# Shaping a minibinder against a FAS1-like dehydratase domain

The target was a bacterial FAS1-like dehydratase domain-containing protein.

Target sequence: MSEAKSYLTDEIRSYIGMETEVLDAFDPVERGAVRRFAQAIMDPDPVFMEGEAAESSRYGGPVAPPLFPLTQHRLPFGSPDFLTERASDPDFDGTRVDASAGEMGPSGKPRSLPPLPLGPLALLNGGSEIELYRYLGHGETLSYKSRYADIFERQTSKGLMVFVVTDIDYLDKDGELVARVKRTTIRR

Starting binder: GPVRIREYIFKVDDGIYIIIIIEDDDKDYVEIYIMYFNKDKSYLIRIKIYKDGSVEIYESSYFYFLFF

All structures and outcomes here were predicted by computation, and none was measured.

## The first strand and its pairing with the target

Variant 1, Ile5Val/Glu59Val, ranked worse than the starting design. In the binder's first strand, Val5 kept the backbone hydrogen bond to target Ile130 and still met Leu67, but no longer reached Pro66. Binder position 59 only grazed target Met42 either way. Valine is one carbon smaller than isoleucine, so poorer hydrophobic filling was a plausible cost.

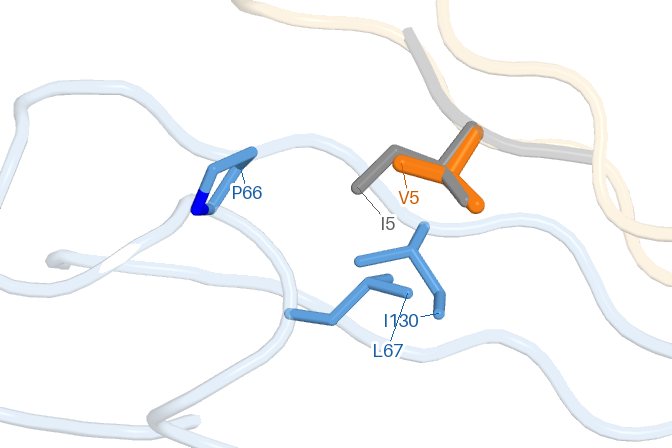
Ile5Val, with the old side chain gray, the new one orange, and target Pro66, Leu67 and Ile130 blue. Throughout, dashed lines are the polar contacts of just the one model drawn; the discussion ignores those that don't recur across predictions.

Predicted affinity fell with variant 2, Arg6His/Glu7Asp/Phe68Glu. Binder His6 still lay against target Glu129, Asp7 still hydrogen-bonded to target Ser128, and the terminal Glu68 merely brushed target His73. Less positive charge beside Glu129 may have hurt, as may the lost contact between binder Ile22 and target Pro66.

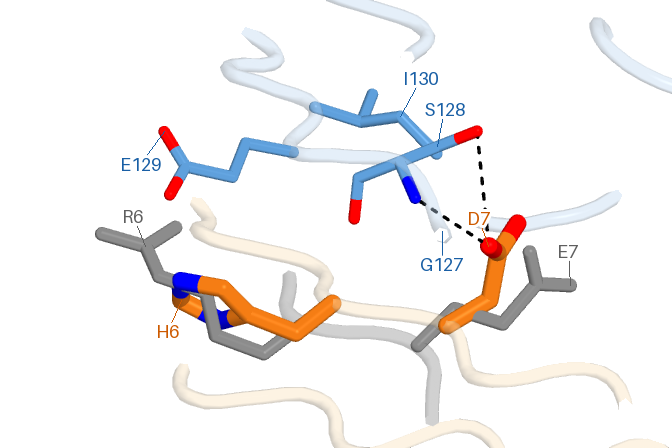
Arg6His and Glu7Asp beside target Gly127, Ser128, Glu129 and Ile130.

## The sheet face and the tail

Variant 3, Ile20Gln/Arg46Tyr/Tyr64Arg, ranked far worse, and could not be placed reliably on the target. Previously, binder Ile20 had touched target Leu67, Tyr64 had touched target Ala40, and Arg46 had bonded to the target's Met42 backbone and Asp43 side chain. A polar group beside leucine and the removal of a salt bridge were both plausible penalties.

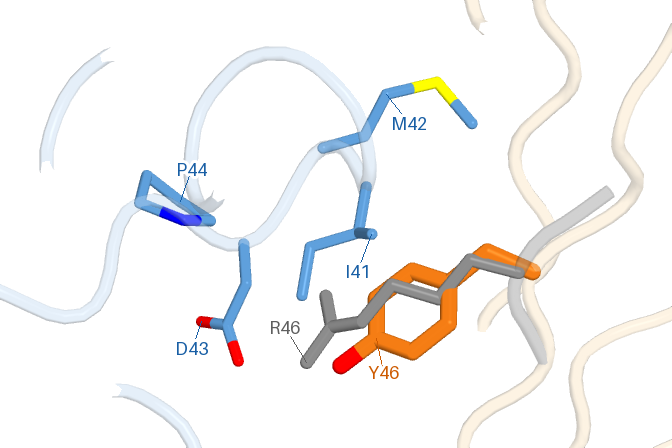
Arg46Tyr, superimposed on the earlier design's pose, near target Ile41, Met42, Asp43 and Pro44.

The predicted effect of variant 4, Ser60Tyr/Phe67Asp/Phe68Ile, was negative. In the binder's tail, Asp67 gained a salt bridge to target Arg74, while Ile68 made only glancing contact. Binder Tyr60 met target Met42 as serine had, but Tyr58 lost that same partner, and Ile22 lost target Leu67. These losses may have outweighed the new charge pair.

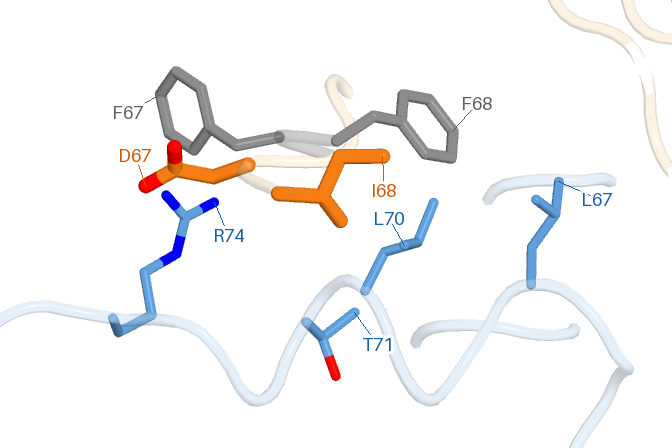
Phe67Asp and Phe68Ile with target Leu67, Leu70, Thr71 and Arg74.

## Around target Ser128 and Glu131

Variant 5, Glu7Arg/Ile22Phe/Phe63Arg, was predicted to bind far worse, and gave no trustworthy arrangement of the complex. Binder Glu7 had hydrogen-bonded to target Ser128, Ile22 had rested against target Pro66 and Leu67, and Phe63 had skimmed target Ala40. Charge reversal at 7 or crowding at 22 could have disrupted the fit, but the replacements could not be separated.

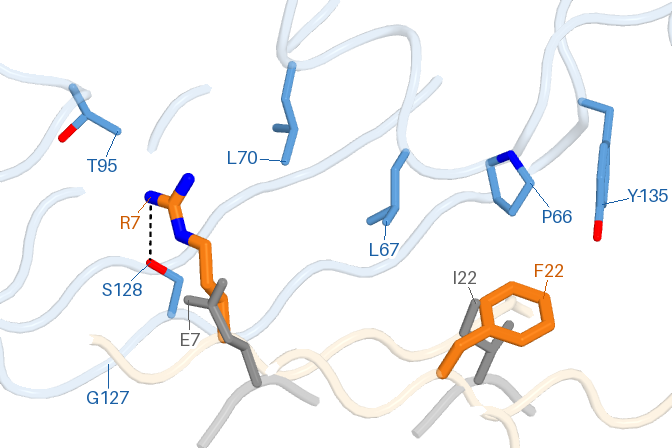
Glu7Arg and Ile22Phe among target residues including Pro66, Leu67 and Ser128.

With variant 6, Pro2Lys/Glu7His, predicted affinity fell sharply. Binder Lys2 kept proline's contacts with target Glu131 and Tyr133 and added a salt bridge to Glu131. Binder His7 preserved the backbone pairing with target Ser128 but lost the side-chain hydrogen bond. That bond, or proline's rigidity, may have been worth more than the added attraction.

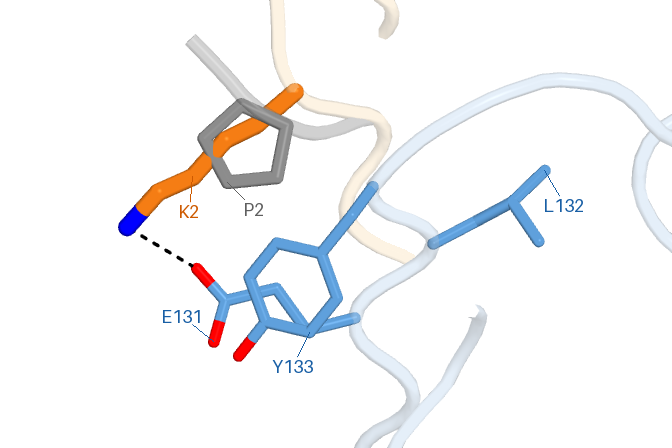
Pro2Lys beside target Glu131, Leu132 and Tyr133.

## Around target Arg58, Tyr135 and the Ala40 to Asp43 stretch

Variant 7, Asp26Glu/Ser60Ala, ranked about the same and was not kept. Glu26, in a binder loop, still touched target Arg58 but lacked aspartate's salt bridge, and Ala60 retained contact with target Met42. Neither that bridge nor the serine hydroxyl seemed essential.

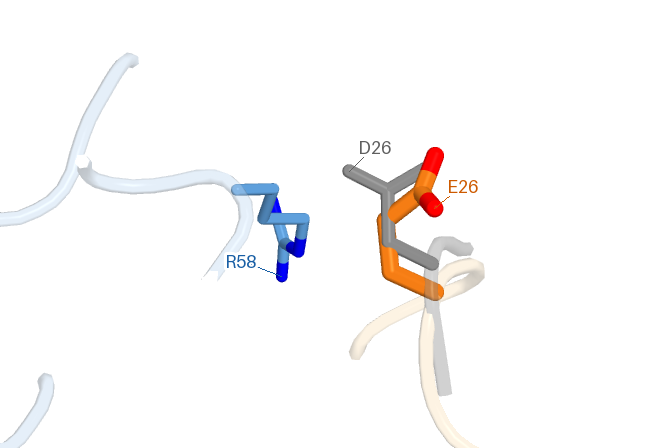
Asp26Glu next to target Arg58.

Variant 8, Val3Ile/Glu31Tyr, was predicted to bind worse. Binder Ile3 kept valine's contacts with target Leu132 and Tyr135. In the third strand, Tyr31 exchanged a like-charge repulsion with target Asp43 for a hydrogen bond, yet binder Arg46 lost its salt bridge to that aspartate. Relieving one unfavorable pair may thus have disturbed a useful one.

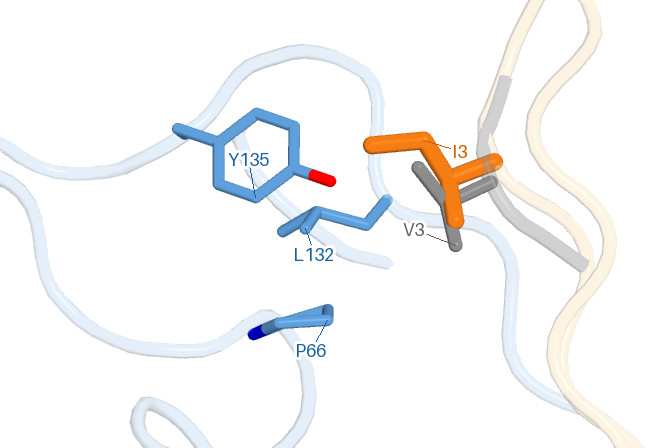
Val3Ile with target Pro66, Leu132 and Tyr135.

The predicted effect of variant 9, Tyr64His/Phe67Leu, was neutral, so the starting design remained the running best. Binder position 64 let go of target Ala40, while Leu67 settled against target Phe37. The tail apparently tolerated trading one contact for another.

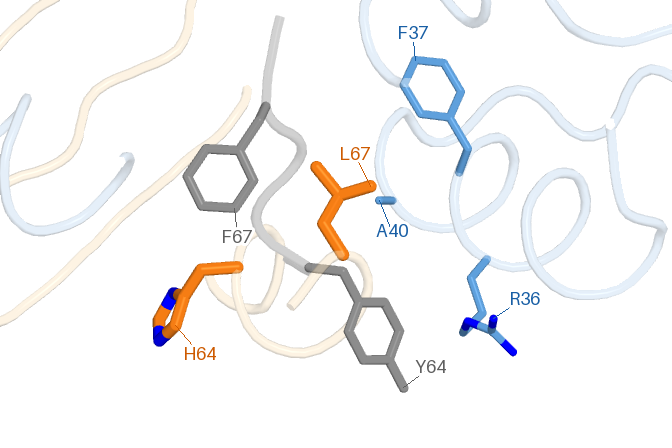
Tyr64His and Phe67Leu near target Arg36, Phe37 and Ala40, with the old binder overlaid on the new pose.

Predicted affinity rose with variant 10, Asp26Tyr/Ser60Lys, which became the running best. Binder Tyr26 lay against target Arg58 without the former salt bridge. In the fifth strand, Lys60 kept contact with target Met42 and also reached Ala40, hydrogen-bonding to its backbone. Lysine plausibly suited this spot because its long chain can lie along methionine while its amine meets a carbonyl near the helix end. Tyr26 may also have contributed.

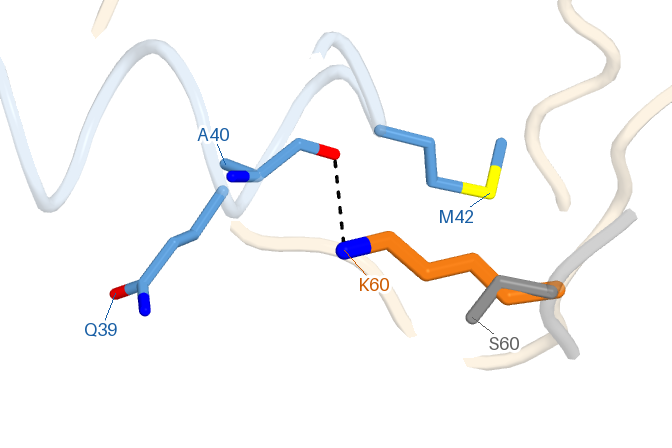
Ser60Lys with target Gln39, Ala40 and Met42.

## The first strand and the sheet beside target Met42

Variant 11, Arg6Asn/Glu31Lys/Leu66Ala, ranked far worse than the new running best. Binder Lys31 formed a salt bridge with target Asp43, and position 66 stayed clear of the target. However, Asn6 hardly reached target Glu129, and binder Pro2, Ile22 and Arg46 lost their packing against target Glu131, Leu67 and Met42, respectively. Together with variant 2, this suggested a preference for a long, positive side chain at 6.

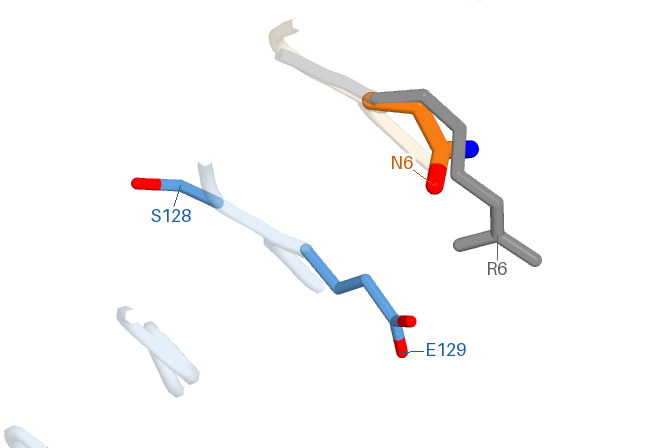
Arg6Asn beside target Ser128 and Glu129.

Variant 12, Ile9Val/Tyr58Lys/Glu59Gln, was predicted to bind better, and all three replacements joined the running best. Like their predecessors, binder Val9 touched target Asn125, Lys58 leaned on target Met42, and Gln59 only grazed it. These unchanged contacts did not explain the gain, although a more positive fifth strand might have suited the target's acidic loop around Asp43.

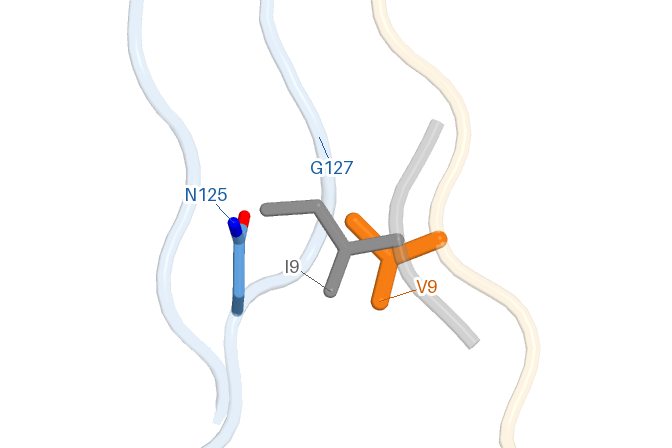
Ile9Val near target Asn125 and Gly127.

## The margins of the interface

Variant 13, Asp13Glu/Leu66Gly, left predicted affinity about level and was set aside. Neither binder loop position held a lasting contact before or after, and added packing between binder Lys60 and target Ala40 brought no evident benefit.

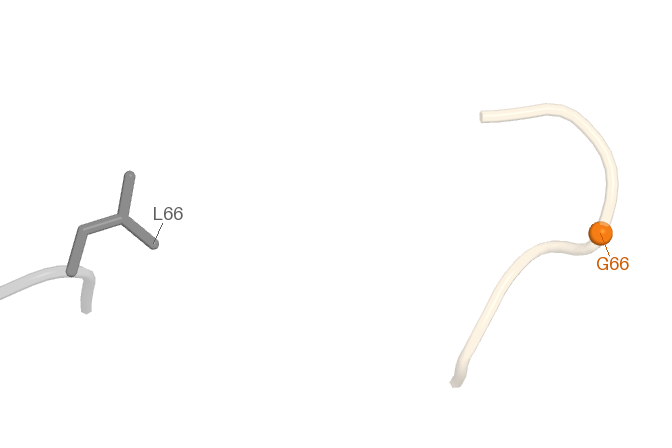
Leu66Gly, with the old binder overlaid on the new pose and no target residue near enough to draw.

For variant 14, Lys48Phe/Leu66Gly, the predicted effect was strongly negative. Neither position engaged the target steadily, yet binder Ile22 lost target Pro66, Lys58 lost target Met42, and Lys60 lost its hydrogen bond to target Ala40. Because Leu66Gly had been tolerated in variant 13, an indirect effect of Lys48Phe, in the fourth strand, was the likelier cause.

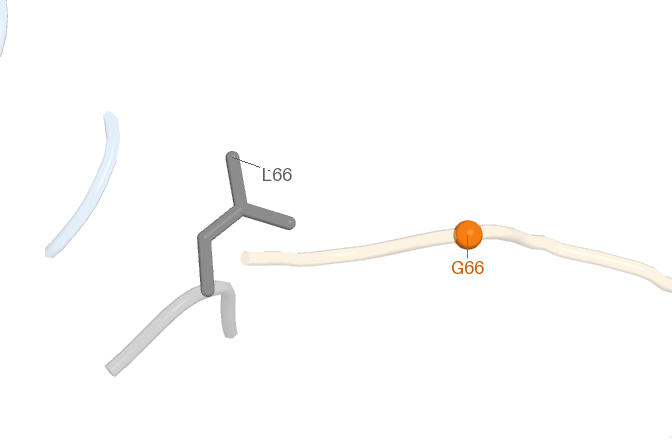
Leu66Gly in this variant's pose, with the old binder superimposed and no target residue within drawing range.

Variant 15, Val30Ile/Tyr62Asn/Phe65Ile, ranked about level with the running best and was not adopted. Binder positions 30 and 62 had no stable target partner, and position 65 gave up only a faint touch on target Ala40, so little seemed to be at stake.

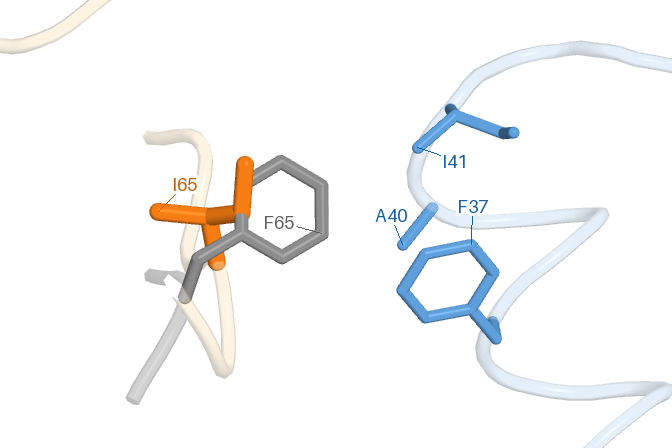
Phe65Ile near target Phe37, Ala40 and Ile41.

Predicted affinity fell steeply with variant 16, Lys48Phe/Phe65Ile. Binder position 65 still brushed target Ala40 and position 48 still had no regular partner, but Ile22 and Lys58 again lost target Pro66 and Met42, respectively. Since variant 15 had tolerated Phe65Ile, the evidence again pointed to Lys48Phe, perhaps through a shift in how the sheet sat.

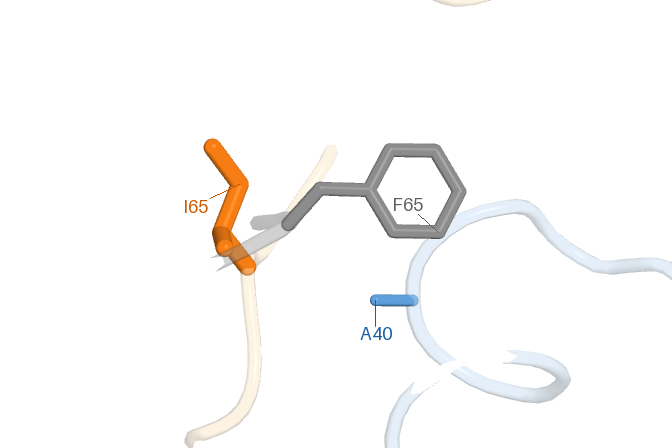
Phe65Ile beside target Ala40, with the old binder overlaid on the new pose.

Variant 17, Val3Met/Gln59Glu, ranked far worse. Binder Met3 kept valine's contacts and added target Arg134, while position 59 still only skimmed target Met42. Despite some gains elsewhere, binder Pro2 lost target Glu131, and Asp24 lost its salt bridge to target Arg58. The longer methionine may have displaced its neighbors, or the restored negative charge may have hurt.

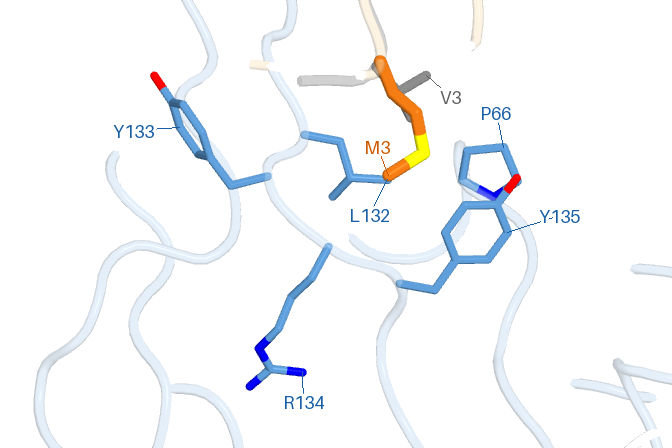
Val3Met among target Pro66, Leu132, Tyr133, Arg134 and Tyr135.

## The interface as a whole

The best design overall was variant 12, carrying Ile9Val/Asp26Tyr/Tyr58Lys/Glu59Gln/Ser60Lys. It ranked better than the start, and its interface was predicted with confidence.

Final binder: GPVRIREYVFKVDDGIYIIIIIEDDYKDYVEIYIMYFNKDKSYLIRIKIYKDGSVEIKQKSYFYFLFF

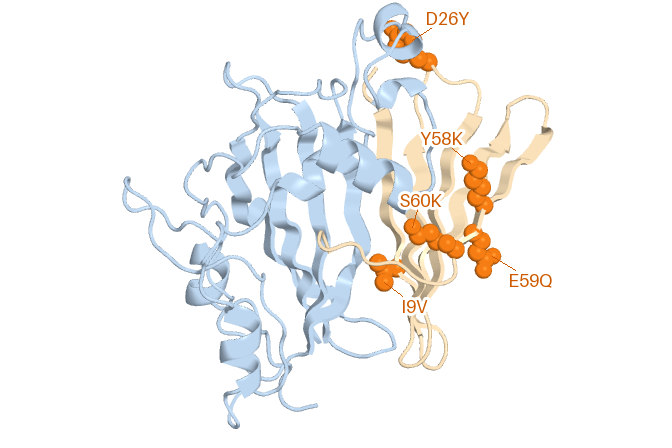
The final complex, with the target pale blue, the binder pale orange, and side chains that differ from the start as orange spheres.

The predictions favored a first strand whose Val3, Ile5 and Glu7 paired backbone to backbone with target Leu132, Ile130 and Ser128, with Arg6 beside target Glu129. They also favored keeping the binder's branched hydrophobic Ile5, Ile20 and Ile22 over the target's Pro66 and Leu67 patch. Around target Ala40 to Asp43, the preferred side chains were long and positive, as in binder Arg46, Lys58 and Lys60, while binder Asp24 and Tyr26 met target Arg58.

The changes to avoid were enlarging binder position 3, shortening 5, replacing Arg6, Glu7 or Arg46, and putting phenylalanine at 48. Even variants that relieved the repulsion at binder Glu31 ranked worse, whereas several tail replacements were tolerated. Because every variant combined replacements, these preferences for individual positions remained inferences.